Reading a nanobody interface on a helix-and-loop site of a Clostridia carrier-like protein

The target is the putative Se/S carrier protein-like domain-containing protein from Clostridia, and the sequence used here may be one domain of it. The site poses a mixed chemical problem. One helix ends in Lys25, Gln26 and Ala27 and runs into a loop of Gly28, Tyr29 and Tyr30. A second helix offers Phe57, Gly60, Phe61, Thr64 and His65, with Asp56 beside them and Glu53 just ahead. A binder therefore has to cover greasy aromatic surface while also satisfying an acid and exposed backbone.

No laboratory measurements enter this account: the structures and the binding outcomes alike are computed.

The target sequence is: MKENKTFLATFLSVSHAVKFEKVLKQAGYYTYSIPVPREISSSCGIAVRFTGESTDFIEGFVKTHKLQMDRLYEVKENEDTGKKSYMLISDKP

The binder is a nanobody, numbered here sequentially along its chain. The starting design is: QVQLQESGGGLVQPGGSLRLSCAASGLTGEIAHMSWYRQAPGKERELVATTYVISGFTQYADSVKGRFTISRDNAKNTVSLQMNSLKPEDTAVYYCNLRSLEGGVVYEYWGQGTQVTVSS

Backbone model:
Amino acid sequence: MKENKTFLATFLSVSHAVKFEKVLKQAGYYTYSIPVPREISSSCGIAVRFTGESTDFIEGFVKTHKLQMDRLYEVKENEDTGKKSYMLISDKP
Amino acid sequence: QVQLQESGGGLVQPGGSLRLSCAASGLTGEIAHMSWYRQAPGKERELVATTYVISGFTQYADSVKGRFTISRDNAKNTVSLQMNSLKPEDTAVYYCNLRSLEGGVVYEYWGQGTQVTVSS
């Protein structure tokens, strides 16, 4: 099944990132904290990469659970090269 | 050993209703969320509805809001999808999906699907 998408969220503070990761894991999402990729400017050096069903479902989840994030990206990977690109979805949910 | 069994599919006229059920057995971890997906011929599988166990939050695809209701029976590890005001475009194989947690690790399970056909 290839219906899941990969997302990356950035944060204004580490405490927002820690809570975001914890809540998503508890809700059953594959979630990892990583250093913010070079392609992305962020106030906090920690980003959270996770898989989710769709942009709309993730944004609804984030809003309902009062999670704070700065920007949300969709992560695309080139199958041939393994290069990742980051497509901005949201500046401030 | 974990098994998801869907039931309740069938043929129905436009404007009709169906209720799908999905029962989980053999699960050793905690259920985190349960979802329904659907796949129409020639199309990619799409998420229809999700229910989150701890918070009780539910979400729906825009195409089914107001017509479909997801619900869960905590005692039986069963999720249901009540589908009202059915349209021909709802014709698809509907799949149950379950995400569980065990020891901090997320596991995913799929049912084999049940056919829903909406035709006059």
């Amino acid at each position: 099944m290839k219906e899941n998408k990969t997302f990356l969220a950035t944060f204004l503070s580490v405490s927002h990132a820690v809570k975001f990761e914890k809540v998503l894991k508890q809700a059953g999402y594959y979630t990892y904290s990583i250093p913010v990729p070079r392609e992305i400017s962020s106030s906090c050096g920690i980003a959270v990469r996770f898989t989710g069903e769709s942009t709309d479902f993730i944004e609804g989840f984030v809003k309902t659970h009062k999670l704070q994030m700065d920007r949300l990206y969709e992560v695309k990977e080139n199958e041939d090269t393994g290069k990742k690109s980051y497509m901005l979805i949201s500046d401030k949910p | 050993q974990v098994q998801l069994q869907e039931s309740g599919g069938g043929l129905v006229q436009p404007g009709g209703s169906l209720r799908l059920s999905c029962a989980a057995s053999g699960l050793t971890g905690e259920i985190a969320h349960m979802s329904w997906y659907r796949q129409a011929p020639g199309k990619e599988r799409e998420l229809v509805a999700t229910t989150y166990v701890i918070s009780g939050f539910t979400q729906y695809a825009d195409s089914v809001k107001g017509r479909f209701t997801i619900s869960r029976d905590n005692a039986k590890n069963t999720v249901s999808l009540q589908m009202n005001s059915l349209k021909p475009e709802d014709t698809a194989v509907y799949y149950c999906n379950l995400r569980s947690l065990e020891g901090g690790v997320v596991y995913e399970y799929w049912g084999q699907g049940t056919q829903v056909t909406v035709s006059s």

In the starting model, three binder loops share the work. In the first, Ala32 and His33 sit over target Ala27 and its neighbours. In the second, Thr50, Tyr52, Ser55, Phe57 and Gln59 lie along the second target helix. In the third, Arg99, Leu101 and Val106 reach Gln26, Gly28 and Tyr30. Framework residues Tyr37 and Leu47 add contacts to target Glu3, Glu53 and Phe57. Binder Asp62 lies near target Asp56, a pairing of like charges.

The first mutant carries two changes, His33 to Gln and Glu102 to Arg. His33, in the first loop, hydrogen-bonds to the backbone of target Ala27 and to Glu53, and rests against Gly28 and Tyr29. Glu102, in the third loop, has no steady target contact. The mutant is a far poorer predicted binder than the template, which stays as it is. The model finds no docked arrangement it can trust, so the new contacts cannot be read. Gln is polar but uncharged, which may answer Glu53 less well, yet the two changes cannot be separated.

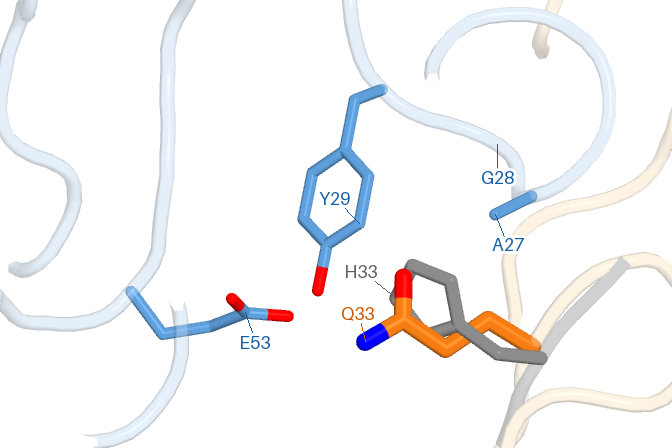
Close-up of the His33 to Gln change, old side chain gray and new one orange, laid onto the earlier design's pose, with target Ala27, Gly28, Tyr29 and Glu53 in blue. Only one of the repeated predictions is pictured each time, with dashes for its possible hydrogen bonds; the text follows the consensus of the predictions, so the two can differ.

The next mutant has a single change at the same place, His33 to Arg, so the same contacts with Ala27, Gly28, Tyr29 and Glu53 are at stake. It is a better predicted binder, and Arg33 is carried forward into the template. The new side chain forms a salt bridge with Glu53 and gives up the other contacts. The likely reason is charge: a positive group faces the target's acid.

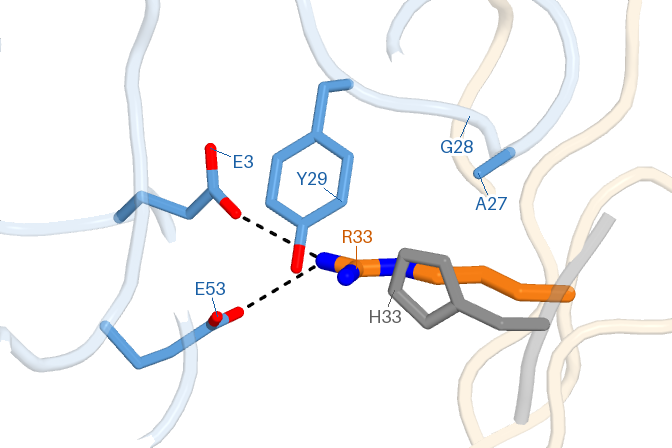
Close-up of the His33 to Arg change, with target Glu3, Ala27, Gly28, Tyr29 and Glu53.

Another mutant pairs Arg33 to His with Glu108 to Gln. Arg33 holds the salt bridge to Glu53, while Glu108, late in the third loop, only grazes target Tyr30. Together the changes are computed to be highly unfavorable, and the template keeps both original residues. No dependable pose emerges. Losing the salt bridge probably costs something, but His33 docks convincingly in the starting design, so it does not obviously account for the whole drop. Glu108 may matter in a way its slight contact does not show.

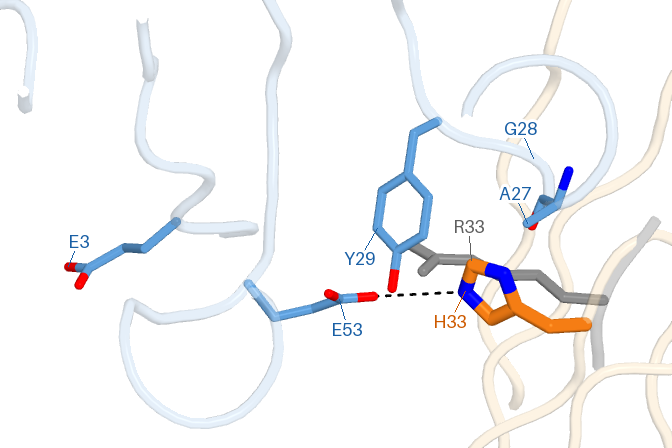
Close-up of the Arg33 to His change, with target Glu3, Ala27, Gly28, Tyr29 and Glu53.

Two third-loop changes come next, Arg99 to Tyr and Tyr107 to Phe. Arg99 hydrogen-bonds to the backbone of target Gly28 and lies against Tyr30; Tyr107 makes only marginal contact with Tyr30. This mutant is a much poorer predicted binder, and the template is unchanged. Its placement on the target is unresolved. Tyr99 lacks the positive charge of Arg, a plausible handicap beside an acidic patch, though the pair leaves the blame undivided.

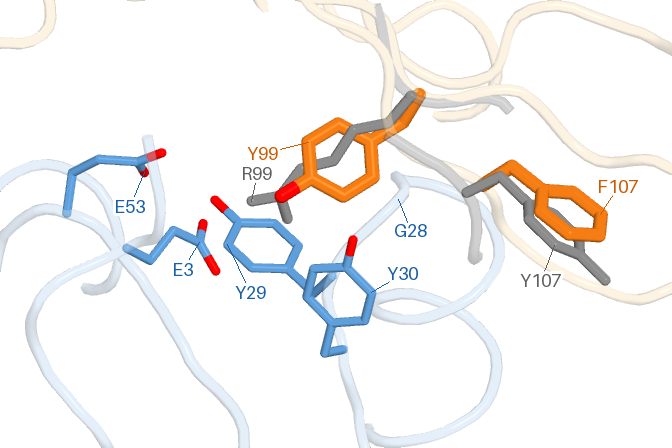
Close-up of the Arg99 to Tyr and Tyr107 to Phe changes, laid onto the earlier design's pose, with target Glu3, Gly28, Tyr29, Tyr30 and Glu53.

In the second loop, a mutant changes Ser55 to Trp. Ser55 is small, and it both hydrogen-bonds to and touches target His65. The change is predicted to be harmful, so Ser55 remains. Trp55 actually reaches more of the target: it hydrogen-bonds to the backbone of Val23 and covers Val23, Gln26, Ala27, Phe61 and His65. Arg99 also gains contact with Gly28, and the backbone of Gly104 hydrogen-bonds to Lys25, while Phe57 loses Gly60. The contacts do not explain the poorer result; the sheer bulk of Trp may carry a cost they do not reveal.

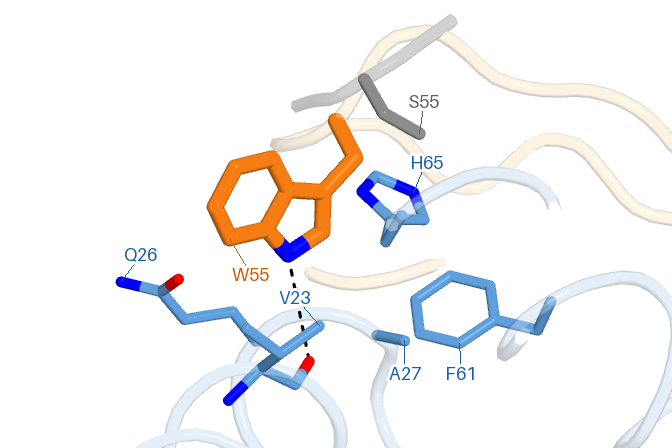
Close-up of the Ser55 to Trp change, with target Val23, Gln26, Ala27, Phe61 and His65.

A double mutant then combines Arg33 to Ser with Phe57 to Leu. Arg33 bridges to Glu53, and Phe57, in the second loop, covers target Gly60, Phe61, Thr64 and His65. The combination is a poorer predicted binder, and neither change is kept. Ser33 hydrogen-bonds to the backbone of Ala27 instead, and Leu57 retains only Thr64 and His65. The whole pose shifts: Tyr52 gains His65 but loses its hydrogen bond to Tyr29, and Leu47 lets go of Glu53. Neutral Ser cannot replace the charge pairing, which probably contributes, but the share due to Leu57 is unknown.

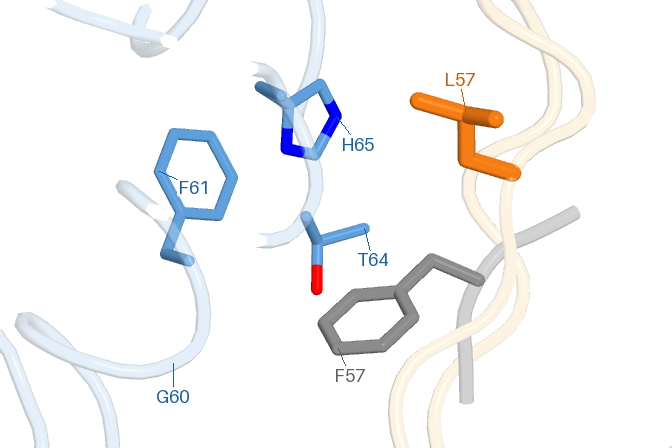
Close-up of the Phe57 to Leu change, with target Gly60, Phe61, Thr64 and His65.

A related mutant keeps Phe57 to Leu but pairs it with Arg33 to Ala. The contacts at risk are the same: the bridge to Glu53 and the aromatic cover over Gly60, Phe61, Thr64 and His65. It is a far poorer predicted binder, and the template stands. This time the docking is too uncertain to read. Ala brings neither charge nor a polar side chain, a possible reason for the difference from Ser.

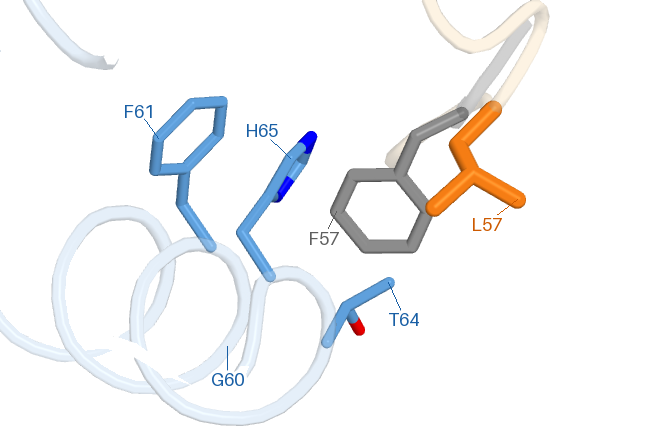
Close-up of the Phe57 to Leu change, laid onto the earlier design's pose, with target Gly60, Phe61, Thr64 and His65.

Arg33 to Ala is also tried by itself, with Phe57 left in place, so only the salt bridge to Glu53 is directly removed. The change is computed to be unfavorable, and Arg33 stays. Ala33 merely brushes target Ala27. Nearby, Tyr52 gains His65, while Thr50 loses Phe57, and Phe57 of the binder loses Gly60 and Phe61. Here the effect belongs to position 33 alone, and the missing charge is the simplest explanation.

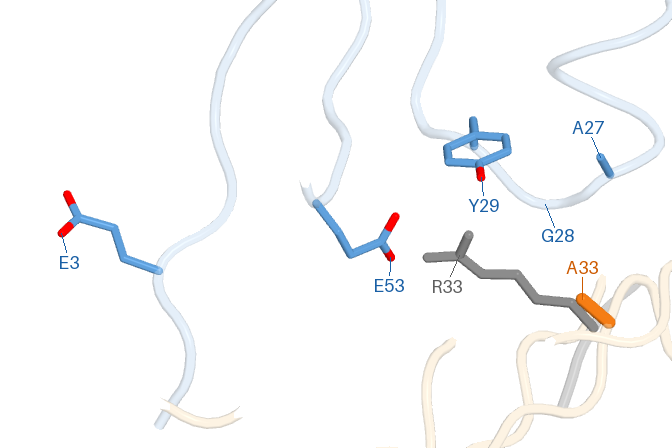
Close-up of the Arg33 to Ala change, with target Glu3, Ala27, Gly28, Tyr29 and Glu53.

The next mutant changes both arginines to glutamine, Arg33 to Gln and Arg99 to Gln. The first bridges to Glu53; the second hydrogen-bonds to the backbone of Gly28 and rests on Tyr30. The pair is predicted to be severely harmful, and both arginines remain in the template. No reliable interface survives in the model. Two positive charges vanish near Glu53, a reasonable cause, though the pair cannot say which counts more.

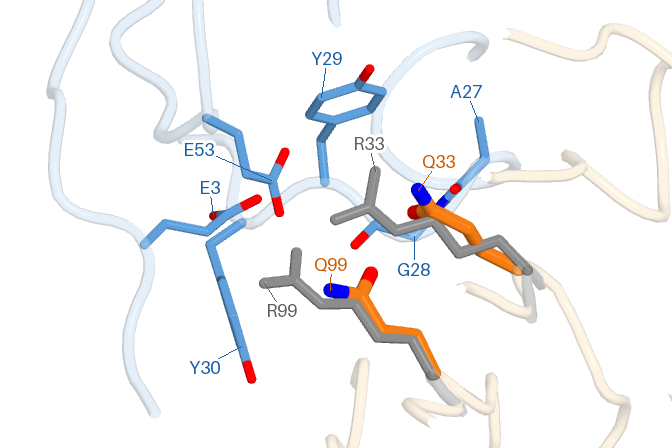
Close-up of the Arg99 to Gln and Arg33 to Gln changes, laid onto the earlier design's pose, with target Glu3, Ala27, Gly28, Tyr29, Tyr30 and Glu53.

A further mutant joins Phe57 to Leu with Arg99 to Tyr. Phe57 covers Gly60, Phe61, Thr64 and His65, and Arg99 holds the Gly28 backbone and Tyr30. It is a much poorer predicted binder, leaving the template alone. Again the model commits to no pose. Tyr99 removes a positive charge and Leu57 removes an aromatic ring; either loss could matter, and nothing here separates them.

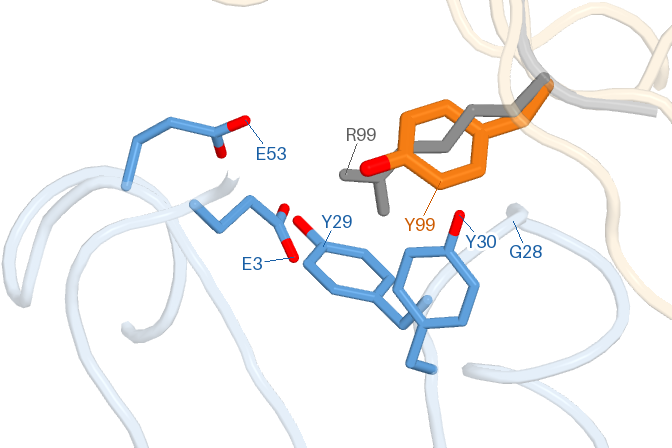
Close-up of the Arg99 to Tyr change, laid onto the earlier design's pose, with target Glu3, Gly28, Tyr29, Tyr30 and Glu53.

Two second-loop changes follow, Ile54 to Lys and Phe57 to Ile. Ile54 lies against target Gln26, and Phe57 covers Gly60, Phe61, Thr64 and His65. This mutant is a better predicted binder, and both changes enter the template. Lys54 still rests on Gln26, and Ile57 keeps Thr64 and His65. Around them, Tyr52 gains His65, Gln59 gains Phe61 and Ala61 gains Phe57, while Thr50 loses Phe57 and Ser55 keeps less of His65. Lys may suit polar Gln26 better than Ile does, but the gain belongs to the pair.

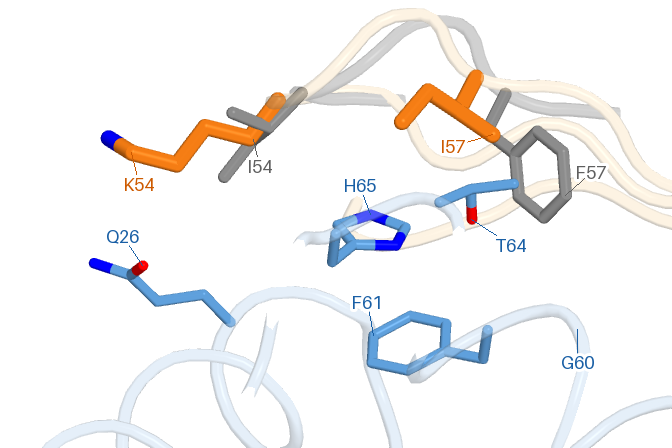
Close-up of the Phe57 to Ile and Ile54 to Lys changes, with target Gln26, Gly60, Phe61, Thr64 and His65.

Val105 to Leu is a single change in the third loop, at a residue with no steady target contact. It is predicted to be harmless, making essentially no difference, and the template retains Val105. Leu105 finds no steady contact either, which fits a swap between two greasy side chains away from the target.

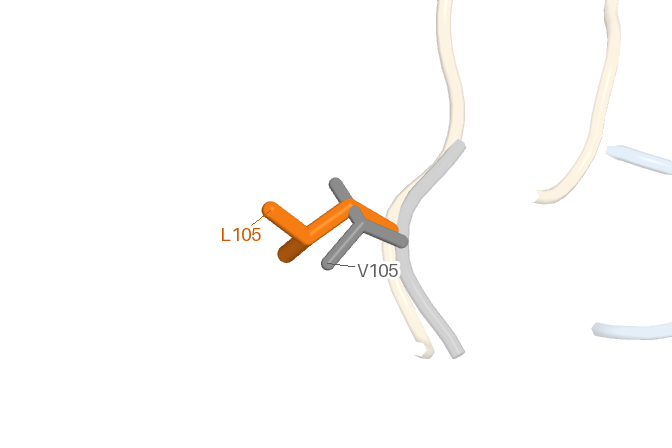
Close-up of the Val105 to Leu change, with no target residue close enough to be drawn.

The following mutant trims two side chains, Tyr52 to Ala and Leu101 to Gly. Tyr52 lies against Ala27, Tyr29, Phe61 and His65 and hydrogen-bonds to Tyr29; Leu101 touches Lys25 and Gln26. Together these changes are computed to be strongly unfavorable, so both residues stay. The binder has no trustworthy placement. Losing a large aromatic side chain is a likely contributor, but Gly101 could also share the blame.

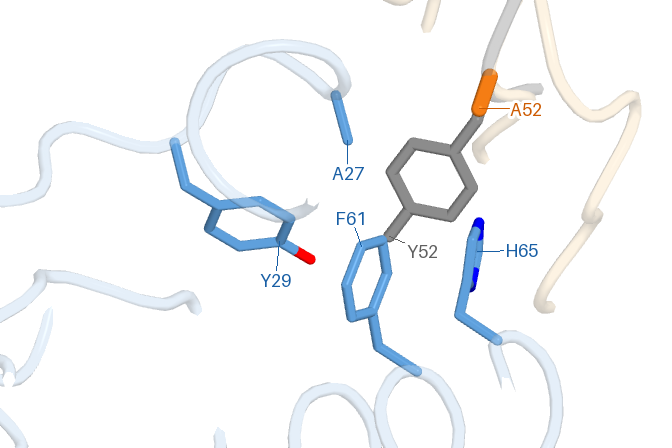
Close-up of the Tyr52 to Ala change, laid onto the earlier design's pose, with target Ala27, Tyr29, Phe61 and His65.

Next, Arg33 to Lys is combined with Thr50 to Tyr. Arg33 bridges to Glu53, and Thr50, at the start of the second loop, barely meets target Phe57. The mutant is a far poorer predicted binder, and the template does not change. Its pose is unresolved. Lys keeps the positive charge, so charge alone does not explain the fall; the much larger Tyr50 may crowd the site, but the pair leaves this open.

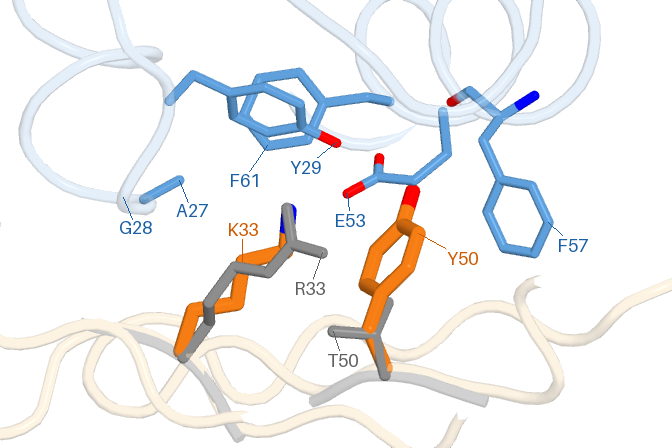
Close-up of the Arg33 to Lys and Thr50 to Tyr changes, laid onto the earlier design's pose, with target Ala27, Gly28, Tyr29, Glu53, Phe57 and Phe61.

Position 50 appears again in a mutant with Thr50 to Val and Tyr107 to Phe. Thr50 has that faint contact with Phe57, and Tyr107 a similarly faint one with Tyr30. The pair is predicted to be helpful, and both changes are carried forward. Val50 now rests firmly on Phe57, while Phe107 has no steady contact. A greasier side chain against an aromatic ring is the likely benefit, though Phe107 cannot be ruled out as a contributor.

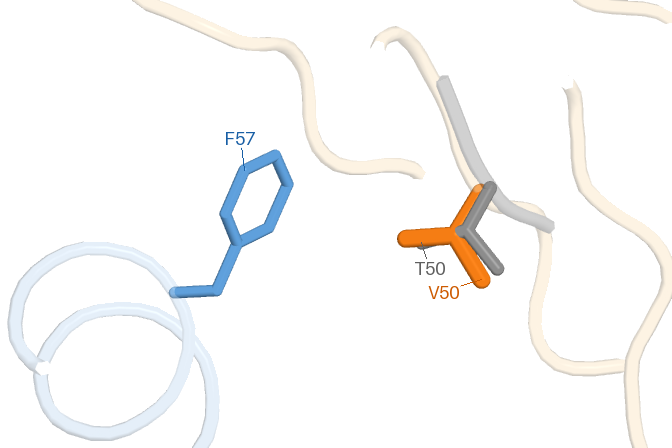
Close-up of the Thr50 to Val change, with target Phe57.

Another mutant changes Ile57 to Leu and Leu101 to Ala. Ile57 touches Thr64 and His65, and Leu101 touches Gln26. It is a poorer predicted binder, and the template keeps Ile57 and Leu101. Leu57 moves to Phe61 and Thr64, and Ala101 only skims Lys25. Ser55 regains contact with His65, but Tyr52 loses it, Gln59 loses Phe61 and Ala61 loses Phe57. The shorter Ala101 probably gives up useful surface, though Leu57 may also be at fault.

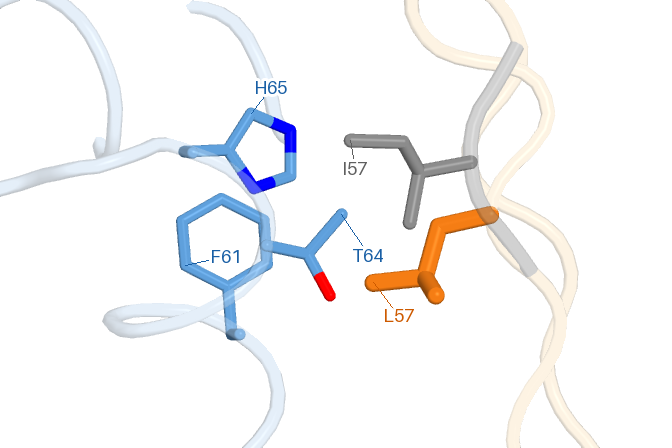
Close-up of the Ile57 to Leu change, with target Phe61, Thr64 and His65.

The best design overall is therefore the template with Arg33, Val50, Lys54, Ile57 and Phe107, a far better predicted binder than the starting design. Its sequence is: QVQLQESGGGLVQPGGSLRLSCAASGLTGEIARMSWYRQAPGKERELVAVTYVKSGITQYADSVKGRFTISRDNAKNTVSLQMNSLKPEDTAVYYCNLRSLEGGVVFEYWGQGTQVTVSS

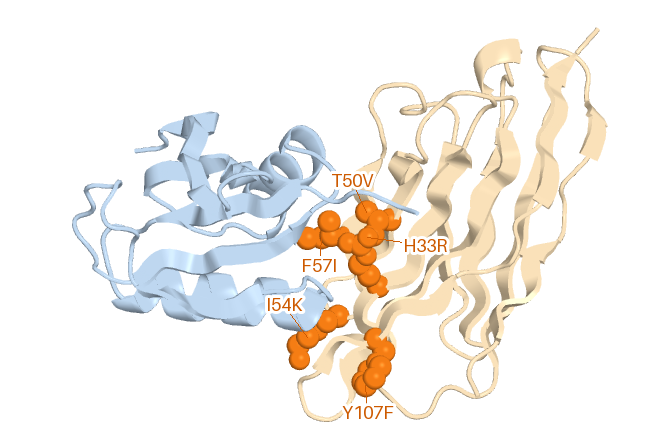
The whole final complex, target pale blue and binder pale orange, with the side chains that differ from the start shown as orange spheres.

In this model Arg33 and Arg99 both form salt bridges with target Glu53, and Tyr37 hydrogen-bonds to it. What the predictions favor is, first, positive charge here. At position 33, Arg outdoes His and Ala in single changes; Ser, Gln and Lys appear only in losing pairs. At position 99, Arg is the safe choice, since Tyr and Gln both accompany large losses, though never alone.

Along the second target helix, the predictions favor a compact greasy residue at 50, a large aromatic at 52 and Ile at 57. Leu57 loses in every pairing, but is never isolated. Ser55 should stay small, as Trp is unfavorable even with added contacts. Over Gln26, Lys54 and Leu101 look suitable, while trimming Leu101 coincides with losses. Position 105 seems tolerant of a similar greasy residue. The effects of Glu102 and Glu108 remain unsettled, and the like charges of binder Asp62 and target Asp56 remain untested.